The target is alkyl hydroperoxide reductase from Betaproteobacteria.

Target sequence: MLAASAFKGKPLLLNFWATWCPPCVEELPLIDNFFLQNKAKGWQVLALAVDQAAPVTRFLTQSPLSFSVALAGFPGVEVSKSLGNSSGALPFTVVFGSSGHVLHRKMGKLTADDLGVWVSLPV

Starting binder: SSIKERYLRQLKKLVKRSKTPTPDIIAMIILVAMLFSDDPEEAEFAERELEEDFPEFRRLVEEEQ

Here is the predicted structure of the unmutated complex.
């Protein structure tokens, strides 16, 4: 499960999503692929669901992911705004470098090109 | 207001003041978000972690006017 206090010098991709958000769901396989390809390099991935436990559990039972998922409830939109999601819309992704600096933000659906560029840059 | 709402307000202030998030701030962001989970085990875990790992942050929340 999540060990939030364990971010110790490793890059983190933090994704805000929901089961009721079609573009969020559409990008999850891309993020899963990214995680599997880069976890050996120390990349961590966490998806925060702006959602409820039951629909998220049902979704993950049918569509398992390799990275950690935690529930943030619907007020998680406000948390995403504090990280620079000015619109408050989903999906929203933030990449933190090994020092905790925000390296990248993306409002909206990720592309393979986004992730390819991000992984090529210093962390 | 509830403890979790106070945590959220104090988190917003902390993040606004910080130019560069630290690993501690990232952990606080995640844990505060989890306080709003409708899974009581997850919400209680998050509150316990915030109290245990970030007691100074908890104190700011308790001192909120």
């Amino acid at each position: 499960m999540l060990a939030a206090s364990a971010f110790k010098g490793k890059p983190l991709l933090l994704n805000f999503w929901a089961t009721w958000c079609p573009p969020c769901v559409e990008e999850l396989p891309l993020i899963d692929n990214f995680f599997l390809q880069n976890k050996a390099k120390g990349w961590q991935v966490l998806a925060l669901a702006v959602d409820q436990a039951a629909p998220v559990t049902r979704f993950l039972t049918q569509s398992p992911l390799s990275f950690s998922v935690a529930l943030a409830g619907f007020p998680g939109v406000e948390v995403s705004k504090s990280l620079g999601n000015s619109s408050g819309a989903l999906p929203f992704t933030v990449v933190f470098g090994s020092s905790g600096h925000v390296l990248h933000r993306k409002m909206g659906k990720l592309t393979a090109d986004d992730l390819g560029v991000w992984v090529s840059l210093p962390v | 207001s509830s403890i979790k709402e106070r945590y959220l307000r104090q988190l917003k202030k902390l993040v606004k003041r910080s130019k560069t998030p630290t690993p501690d701030i990232i952990a606080m962001i995640i844990l505060v978000a989890m306080l709003f989970s409708d899974d009581p085990e997850e919400a209680e875990f998050a509150e316990r972690e915030l109290e245990e790992d970030f007691p100074e942050f908890r104190r700011l929340v308790e001192e909120e006017q």

Every structure here is modelled, and every effect on binding comes from a computed score rather than a measurement.

## Trial 1: P21A and D38H

In the binder, Pro21 rests on target Phe96 and Val102, while Asp38 meets target Gln52 and hydrogen-bonds to the Ala53 backbone. What happens with alanine and histidine in their places?

The pair is predicted to diminish binding, and the variant cannot be placed reliably. Either mutation could disturb a useful loop contact.

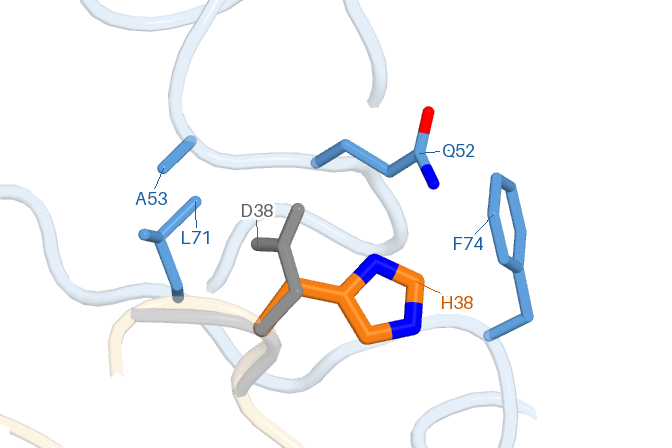
D38H, overlaid on the earlier pose near target Gln52 and Ala53, with the old side chain gray, the new one orange and target residues blue. Only one of the repeated predictions is pictured each time, with dashes for its possible hydrogen bonds; the text counts only contacts that most of the models share.

## Trial 2: F36R and D39E

Binder Phe36 lies against target Pro75, and binder Asp39 grazes target Ala53 and Leu71. How do arginine and glutamate compare?

They are inferior by the score, and the binding geometry is uncertain. Aromatic rings stack well on proline, so losing the phenylalanine is a plausible, though unisolated, cause.

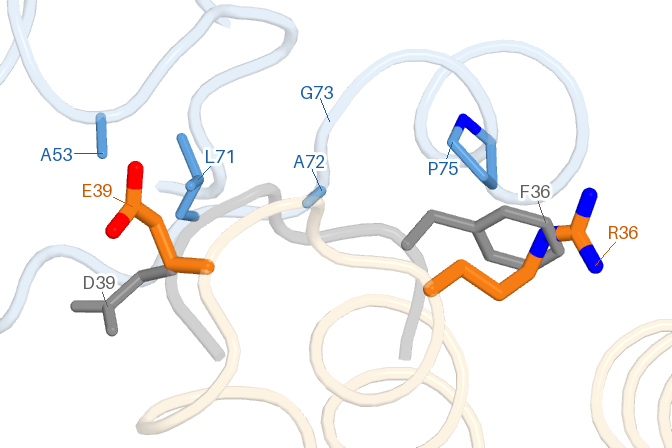
F36R and D39E near target Ala53, Leu71 and Pro75.

## Trial 3: F45E and D53E

In the binder's third helix, Phe45 only brushes target Leu2, and Asp53 has no lasting target contact. What if both become glutamate?

The variant is predicted to bind far more tightly and becomes the working design. Binder Glu45 meets target Met1, Glu53 stays free, and binder Glu49 gains a hydrogen bond to the target's Ala4 backbone, although binder Pro21 leaves target Phe96. The helix may settle better against the target's N-terminus, but neither mutation can take sole credit.

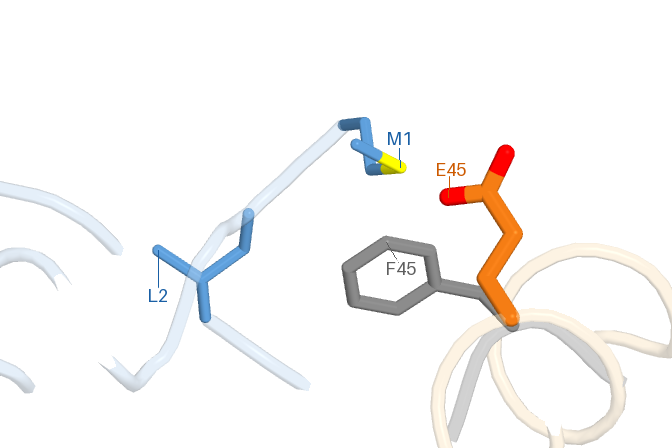
F45E beside target Met1 and Leu2.

## Trial 4: T20A and E49R

Binder Thr20 touches target His101, while binder Glu49 contacts target Ala3 and hydrogen-bonds to the backbone of Ala4 and Ser5. What follows from trimming the first and reversing the charge of the second?

The result is far inferior by the score, with no dependable placement. Arginine cannot accept hydrogen bonds from backbone amides as glutamate can, which may contribute.

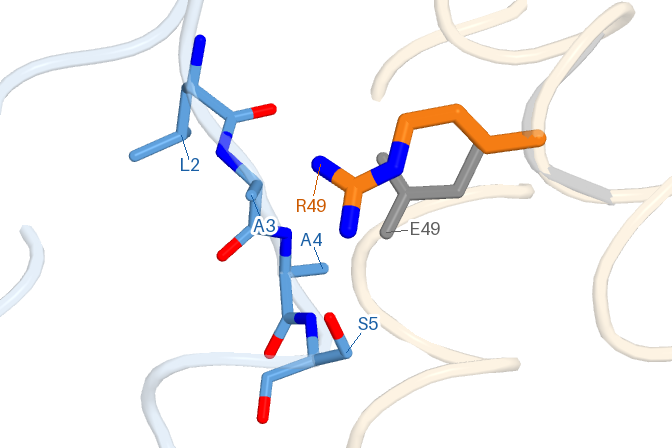
E49R, overlaid on the earlier pose near target Ala3, Ala4 and Ser5.

## Trial 5: T22G and E49R

Suppose the same replacement of Glu49 comes with glycine at binder Thr22, a loop residue that skims target Ser99 and Gly100. Does the answer change?

This pair, too, is predicted to diminish binding sharply and leaves the pose unresolved. Suspicion falls on the shared arginine, although neither trial tests it alone.

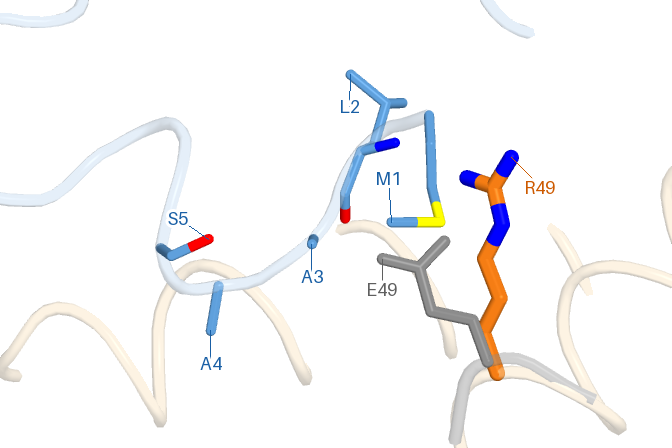
E49R beside target residues Met1 through Ser5.

## Trial 6: T22S and D38A

Now binder Thr22, near target Ser99, becomes serine, and binder Asp38, bonded to the target's Ala53 backbone, becomes alanine. What would you expect?

The variant is predicted to bind much more weakly. Binder Ser22 forms a backbone-to-backbone hydrogen bond with target Ser99, but Ala38 keeps no hold on target Gln52 or Ala53. A methyl group cannot replace aspartate's hydrogen bond, a possible source of the loss.

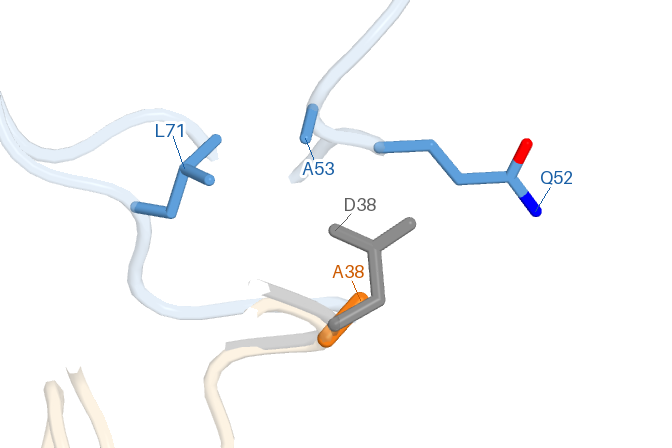
D38A near target Gln52, Ala53 and Leu71.

## Trial 7: T22S

What does T22S do alone, removing just a methyl group from the binder loop beside target Ser99 and Gly100?

It is predicted to boost binding greatly and joins the working design. Ser22 itself still makes only glancing contact. However, binder Pro21 replaces Thr20 against target His101, and binder Ala27 and Ile29 reach target Lys8 and Phe96, respectively. An unbranched side chain may let the loop and second helix seat better. The result also points to D38A as the liability in the previous trial.

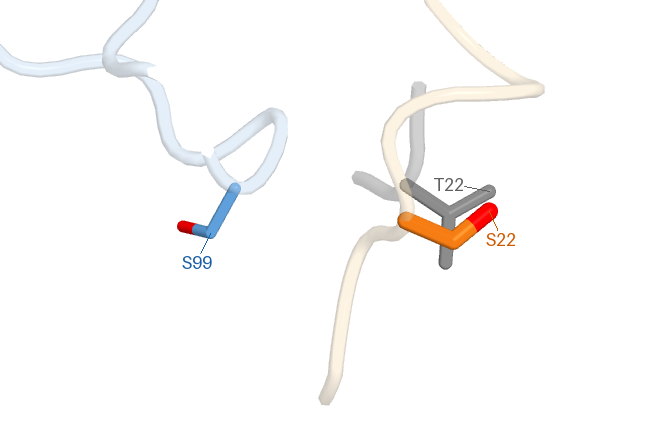
T22S beside target Ser99.

## Trial 8: P23Y and E49V

Binder Pro23, in the second helix, contacts target Lys8 and Ser99, while binder Glu49 bonds to the target backbone at Ala4 and Ser5. How do tyrosine and valine fare?

By the score, they are far inferior. Tyr23 spreads across target Phe7, Lys8 and Ser98 through Gly100, hydrogen-bonding to the backbone of Gly9 and Ser98. Yet Val49 loses touch with the target, and the salt bridge from binder Asp24 to target Lys8 disappears. These polar losses may outweigh the tyrosine's added contacts.

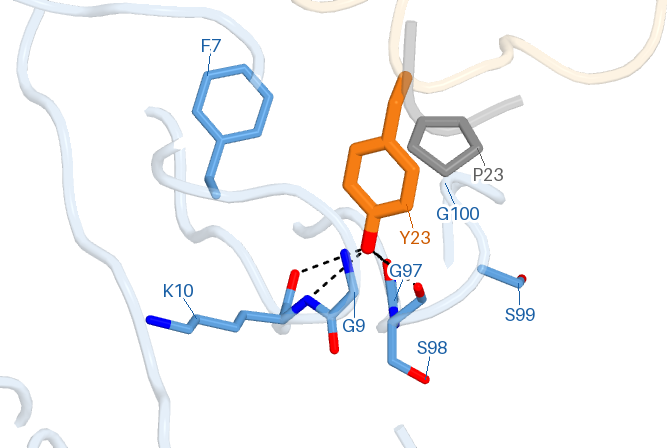
P23Y among target Phe7, Gly9, Ser98 and Ser99.

## Trial 9: A27S

Binder Ala27 sits against target Ala4 and Lys8. What does adding a hydroxyl do here?

The mutation is predicted to diminish binding. Ser27 hydrogen-bonds to the target's Ala4 backbone, but binder Glu49 loses its contact with target Ala3 and its bond to Ser5. The new bond perhaps fails to repay those losses and the cost of taking a hydroxyl out of water.

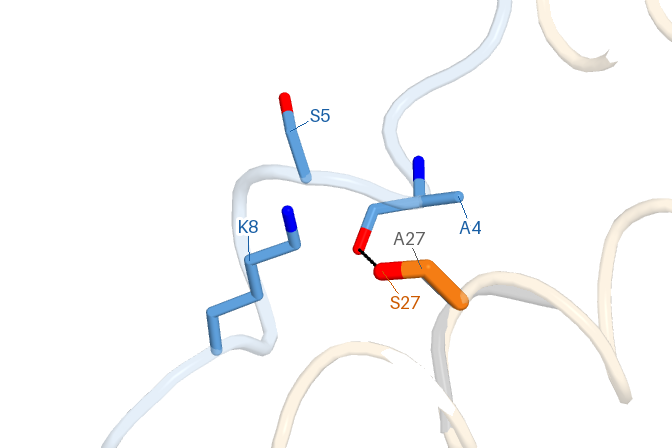
A27S near target Ala4, Ser5 and Lys8.

## Trial 10: E49Q

Binder Glu49 lies over target Ala3 and Ala4, bonding to the backbone of Ala4 and Ser5. What if it becomes glutamine, similar in size but neutral?

The variant is superior by the score and becomes the working design. Gln49 hydrogen-bonds to the target backbone at Leu2 and Ala4, and binder Ile26 gains contact with target Phe7. An amide both donates and accepts hydrogen bonds, which probably suits this exposed backbone in a way that glutamate, arginine and valine do not.

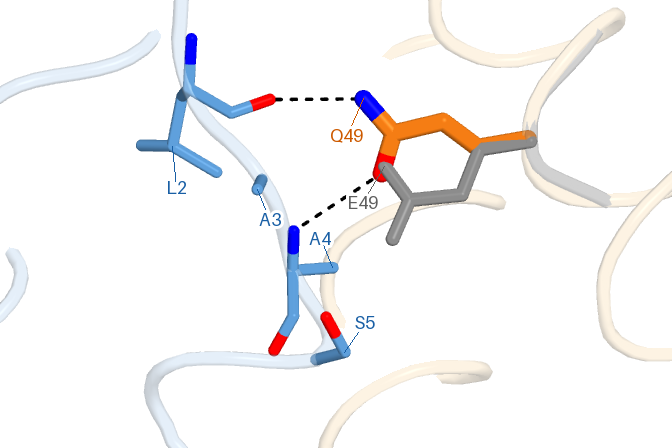
E49Q beside target residues Leu2 through Ser5.

## Trial 11: I30A

Binder Ile30, midway along the second helix, nestles among target Ala4, Phe7 and Leu46. How does alanine compare?

It is predicted to diminish binding greatly. Ala30 scarcely reaches target Leu2 and Leu46, and binder Ala27 loses target Lys8. The shorter side chain likely leaves a hydrophobic hollow unfilled.

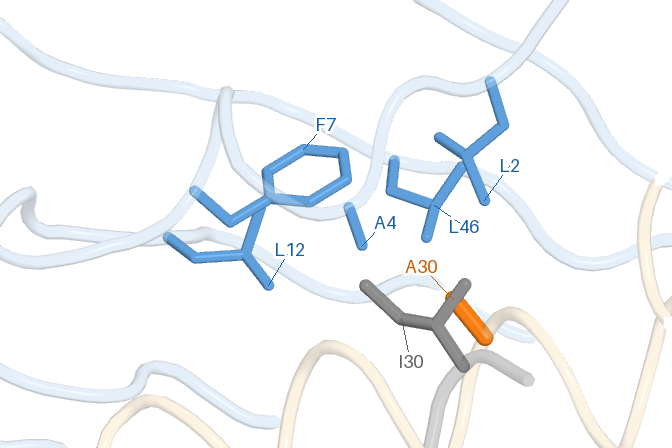
I30A among target Ala4, Phe7 and Leu46.

## Trial 12: A33Y and M34T

Further along that helix, binder Ala33 touches target Val79, and binder Met34 touches target Ala70. What happens when the first grows and the second shrinks?

The design is predicted to bind far more weakly, and no trustworthy arrangement emerges. Tyrosine may crowd the interface, while threonine has less reach than methionine and is less suited to a helix.

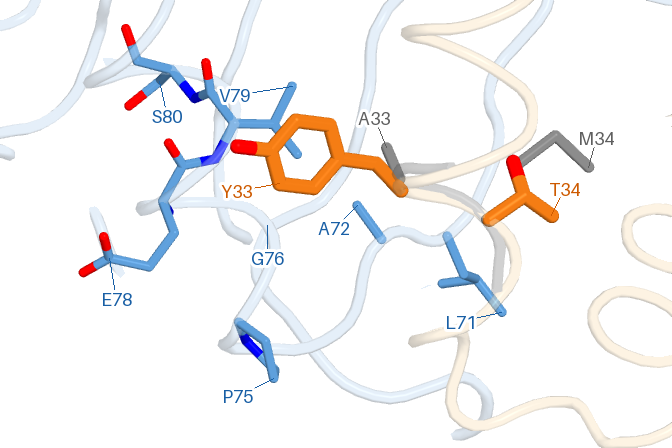
A33Y and M34T, overlaid on the earlier pose near target Leu71, Ala72 and Val79.

## Trial 13: A33W

With binder Met34 left intact, what does tryptophan do in place of Ala33, opposite target Val79?

The variant is far inferior by the score, and its position on the target is uncertain. Since this mutation stands alone, it suggests that the helix lies too close to the target here to admit a large ring.

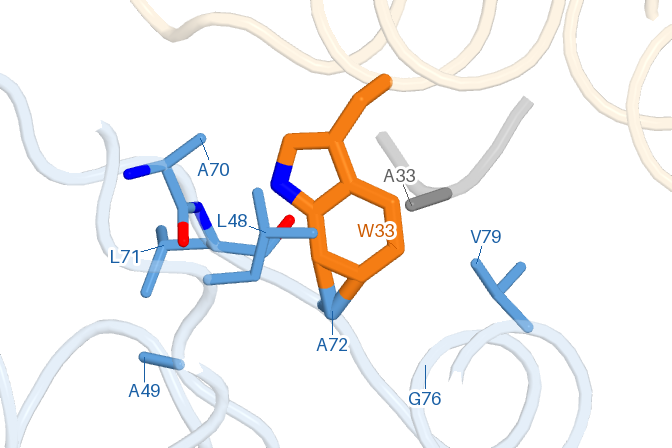
A33W near target Leu48, Ala72 and Val79.

## Trial 14: I26N

Binder Ile26 contacts target Phe7, Phe96 and Gly100. What comes of using asparagine, a polar residue of comparable size?

Binding is predicted to be much weaker. The binder shifts, with Asn26 keeping target Phe96 and bonding to the Gly100 backbone but losing Phe7. Binder Pro23 and Ala27 also leave target Lys8. This aromatic patch apparently prefers a hydrocarbon partner, even when a hydrogen bond is available.

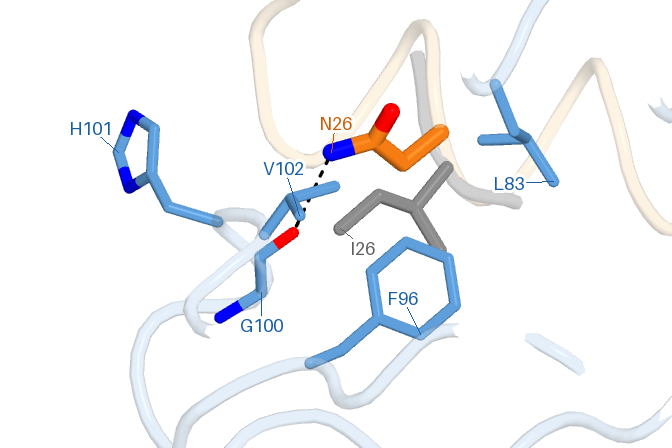
I26N near target Phe96 and Gly100, with the old binder overlaid on the new pose.

## Trial 15: P21L

Binder Pro21 now leans on target His101. Does exchanging its rigid ring for leucine matter?

Predicted binding is essentially unchanged, so the working design keeps proline. Leu21 lightly brushes target Leu83, Phe96 and Ser99 through Val102, while binder Ile26, Ala27 and Ile29 give up some packing. Diffuse gains may offset those losses.

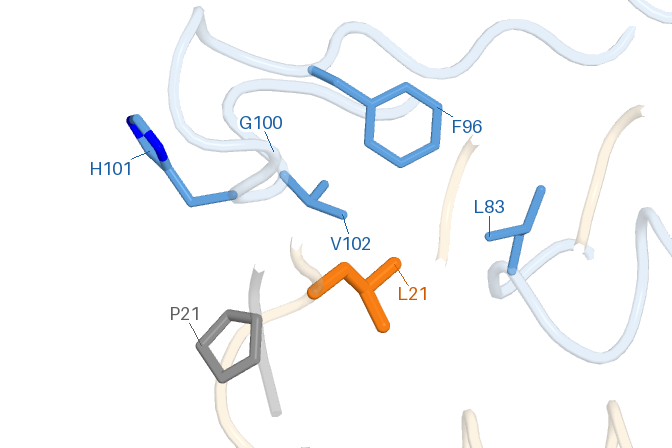
P21L near target Leu83, Phe96 and His101.

## Trial 16: S37E

Binder Ser37, just past the second helix, sits against target Leu71. How does a longer, charged glutamate do?

The mutation is predicted to diminish binding severely. Without a reliable pose, contacts cannot explain why, though forcing a charge against a nonpolar neighbor could be costly.

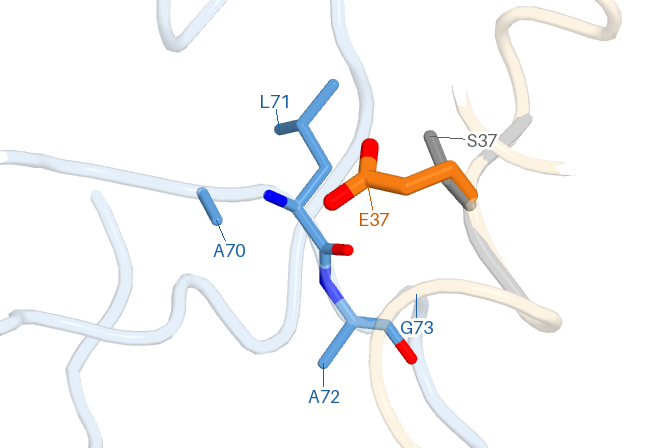
S37E, overlaid on the earlier pose near target Ala70, Leu71 and Ala72.

## Trial 17: A33R

Arginine is long and charged, and more flexible than an aromatic ring. What happens when it replaces binder Ala33 against target Val79?

This variant is far inferior by the score. The binder adopts a different pose, with Arg33 on target Leu71. As with tyrosine and tryptophan, lack of room is the likely reason.

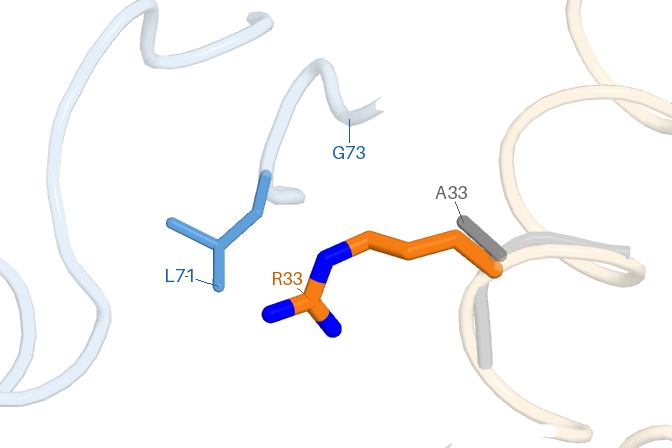
A33R near target Leu71 and Gly73, with the old binder overlaid on the new pose.

## What the target asks of a binder

The best design overall carries T22S, F45E, E49Q and D53E, and is predicted to bind far more tightly than the start.

Its sequence: SSIKERYLRQLKKLVKRSKTPSPDIIAMIILVAMLFSDDPEEAEEAERQLEEEFPEFRRLVEEEQ

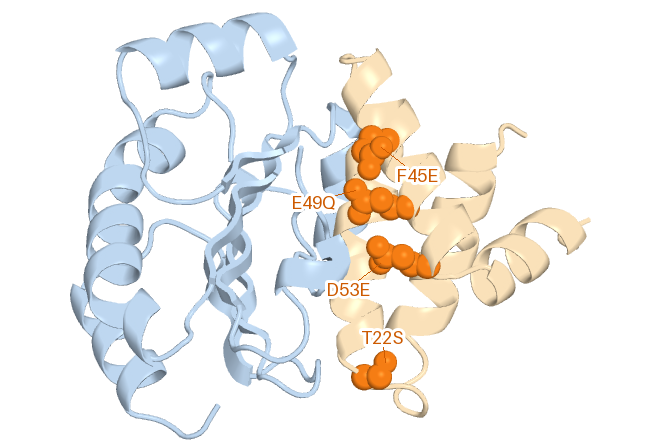
The whole final complex, with the target pale blue, the binder pale orange and the side chains changed from the start as orange spheres.

The predictions favor a nonpolar face on the binder's second helix. Ile26 and Ile30 supply hydrophobic bulk against target Phe7, Leu46 and Phe96, while positions 27 and 33 do best as alanine among the residues tried. Beyond them, the score favors a small Ser37 and a hydrogen-bonding Asp38. An aromatic Phe36 may help, though that evidence comes from a paired mutation.

At the edges, the binder is favored with serine at 22 and with glutamine at 49 to pair with the target's N-terminal backbone. Glutamates at 45 and 53 are supported only as a pair, and position 21 tolerates leucine. Modelled salt bridges join binder Lys12 and Asp24 to target Glu78 and Lys8, respectively, but neither is tested directly.

The predictions argue against shrinking binder Ile30, making 26 or 27 polar, enlarging 33, putting glutamate at 37, or giving up the bonds to target backbone at 38 and 49. Added contacts appear worthwhile only when the existing fit survives.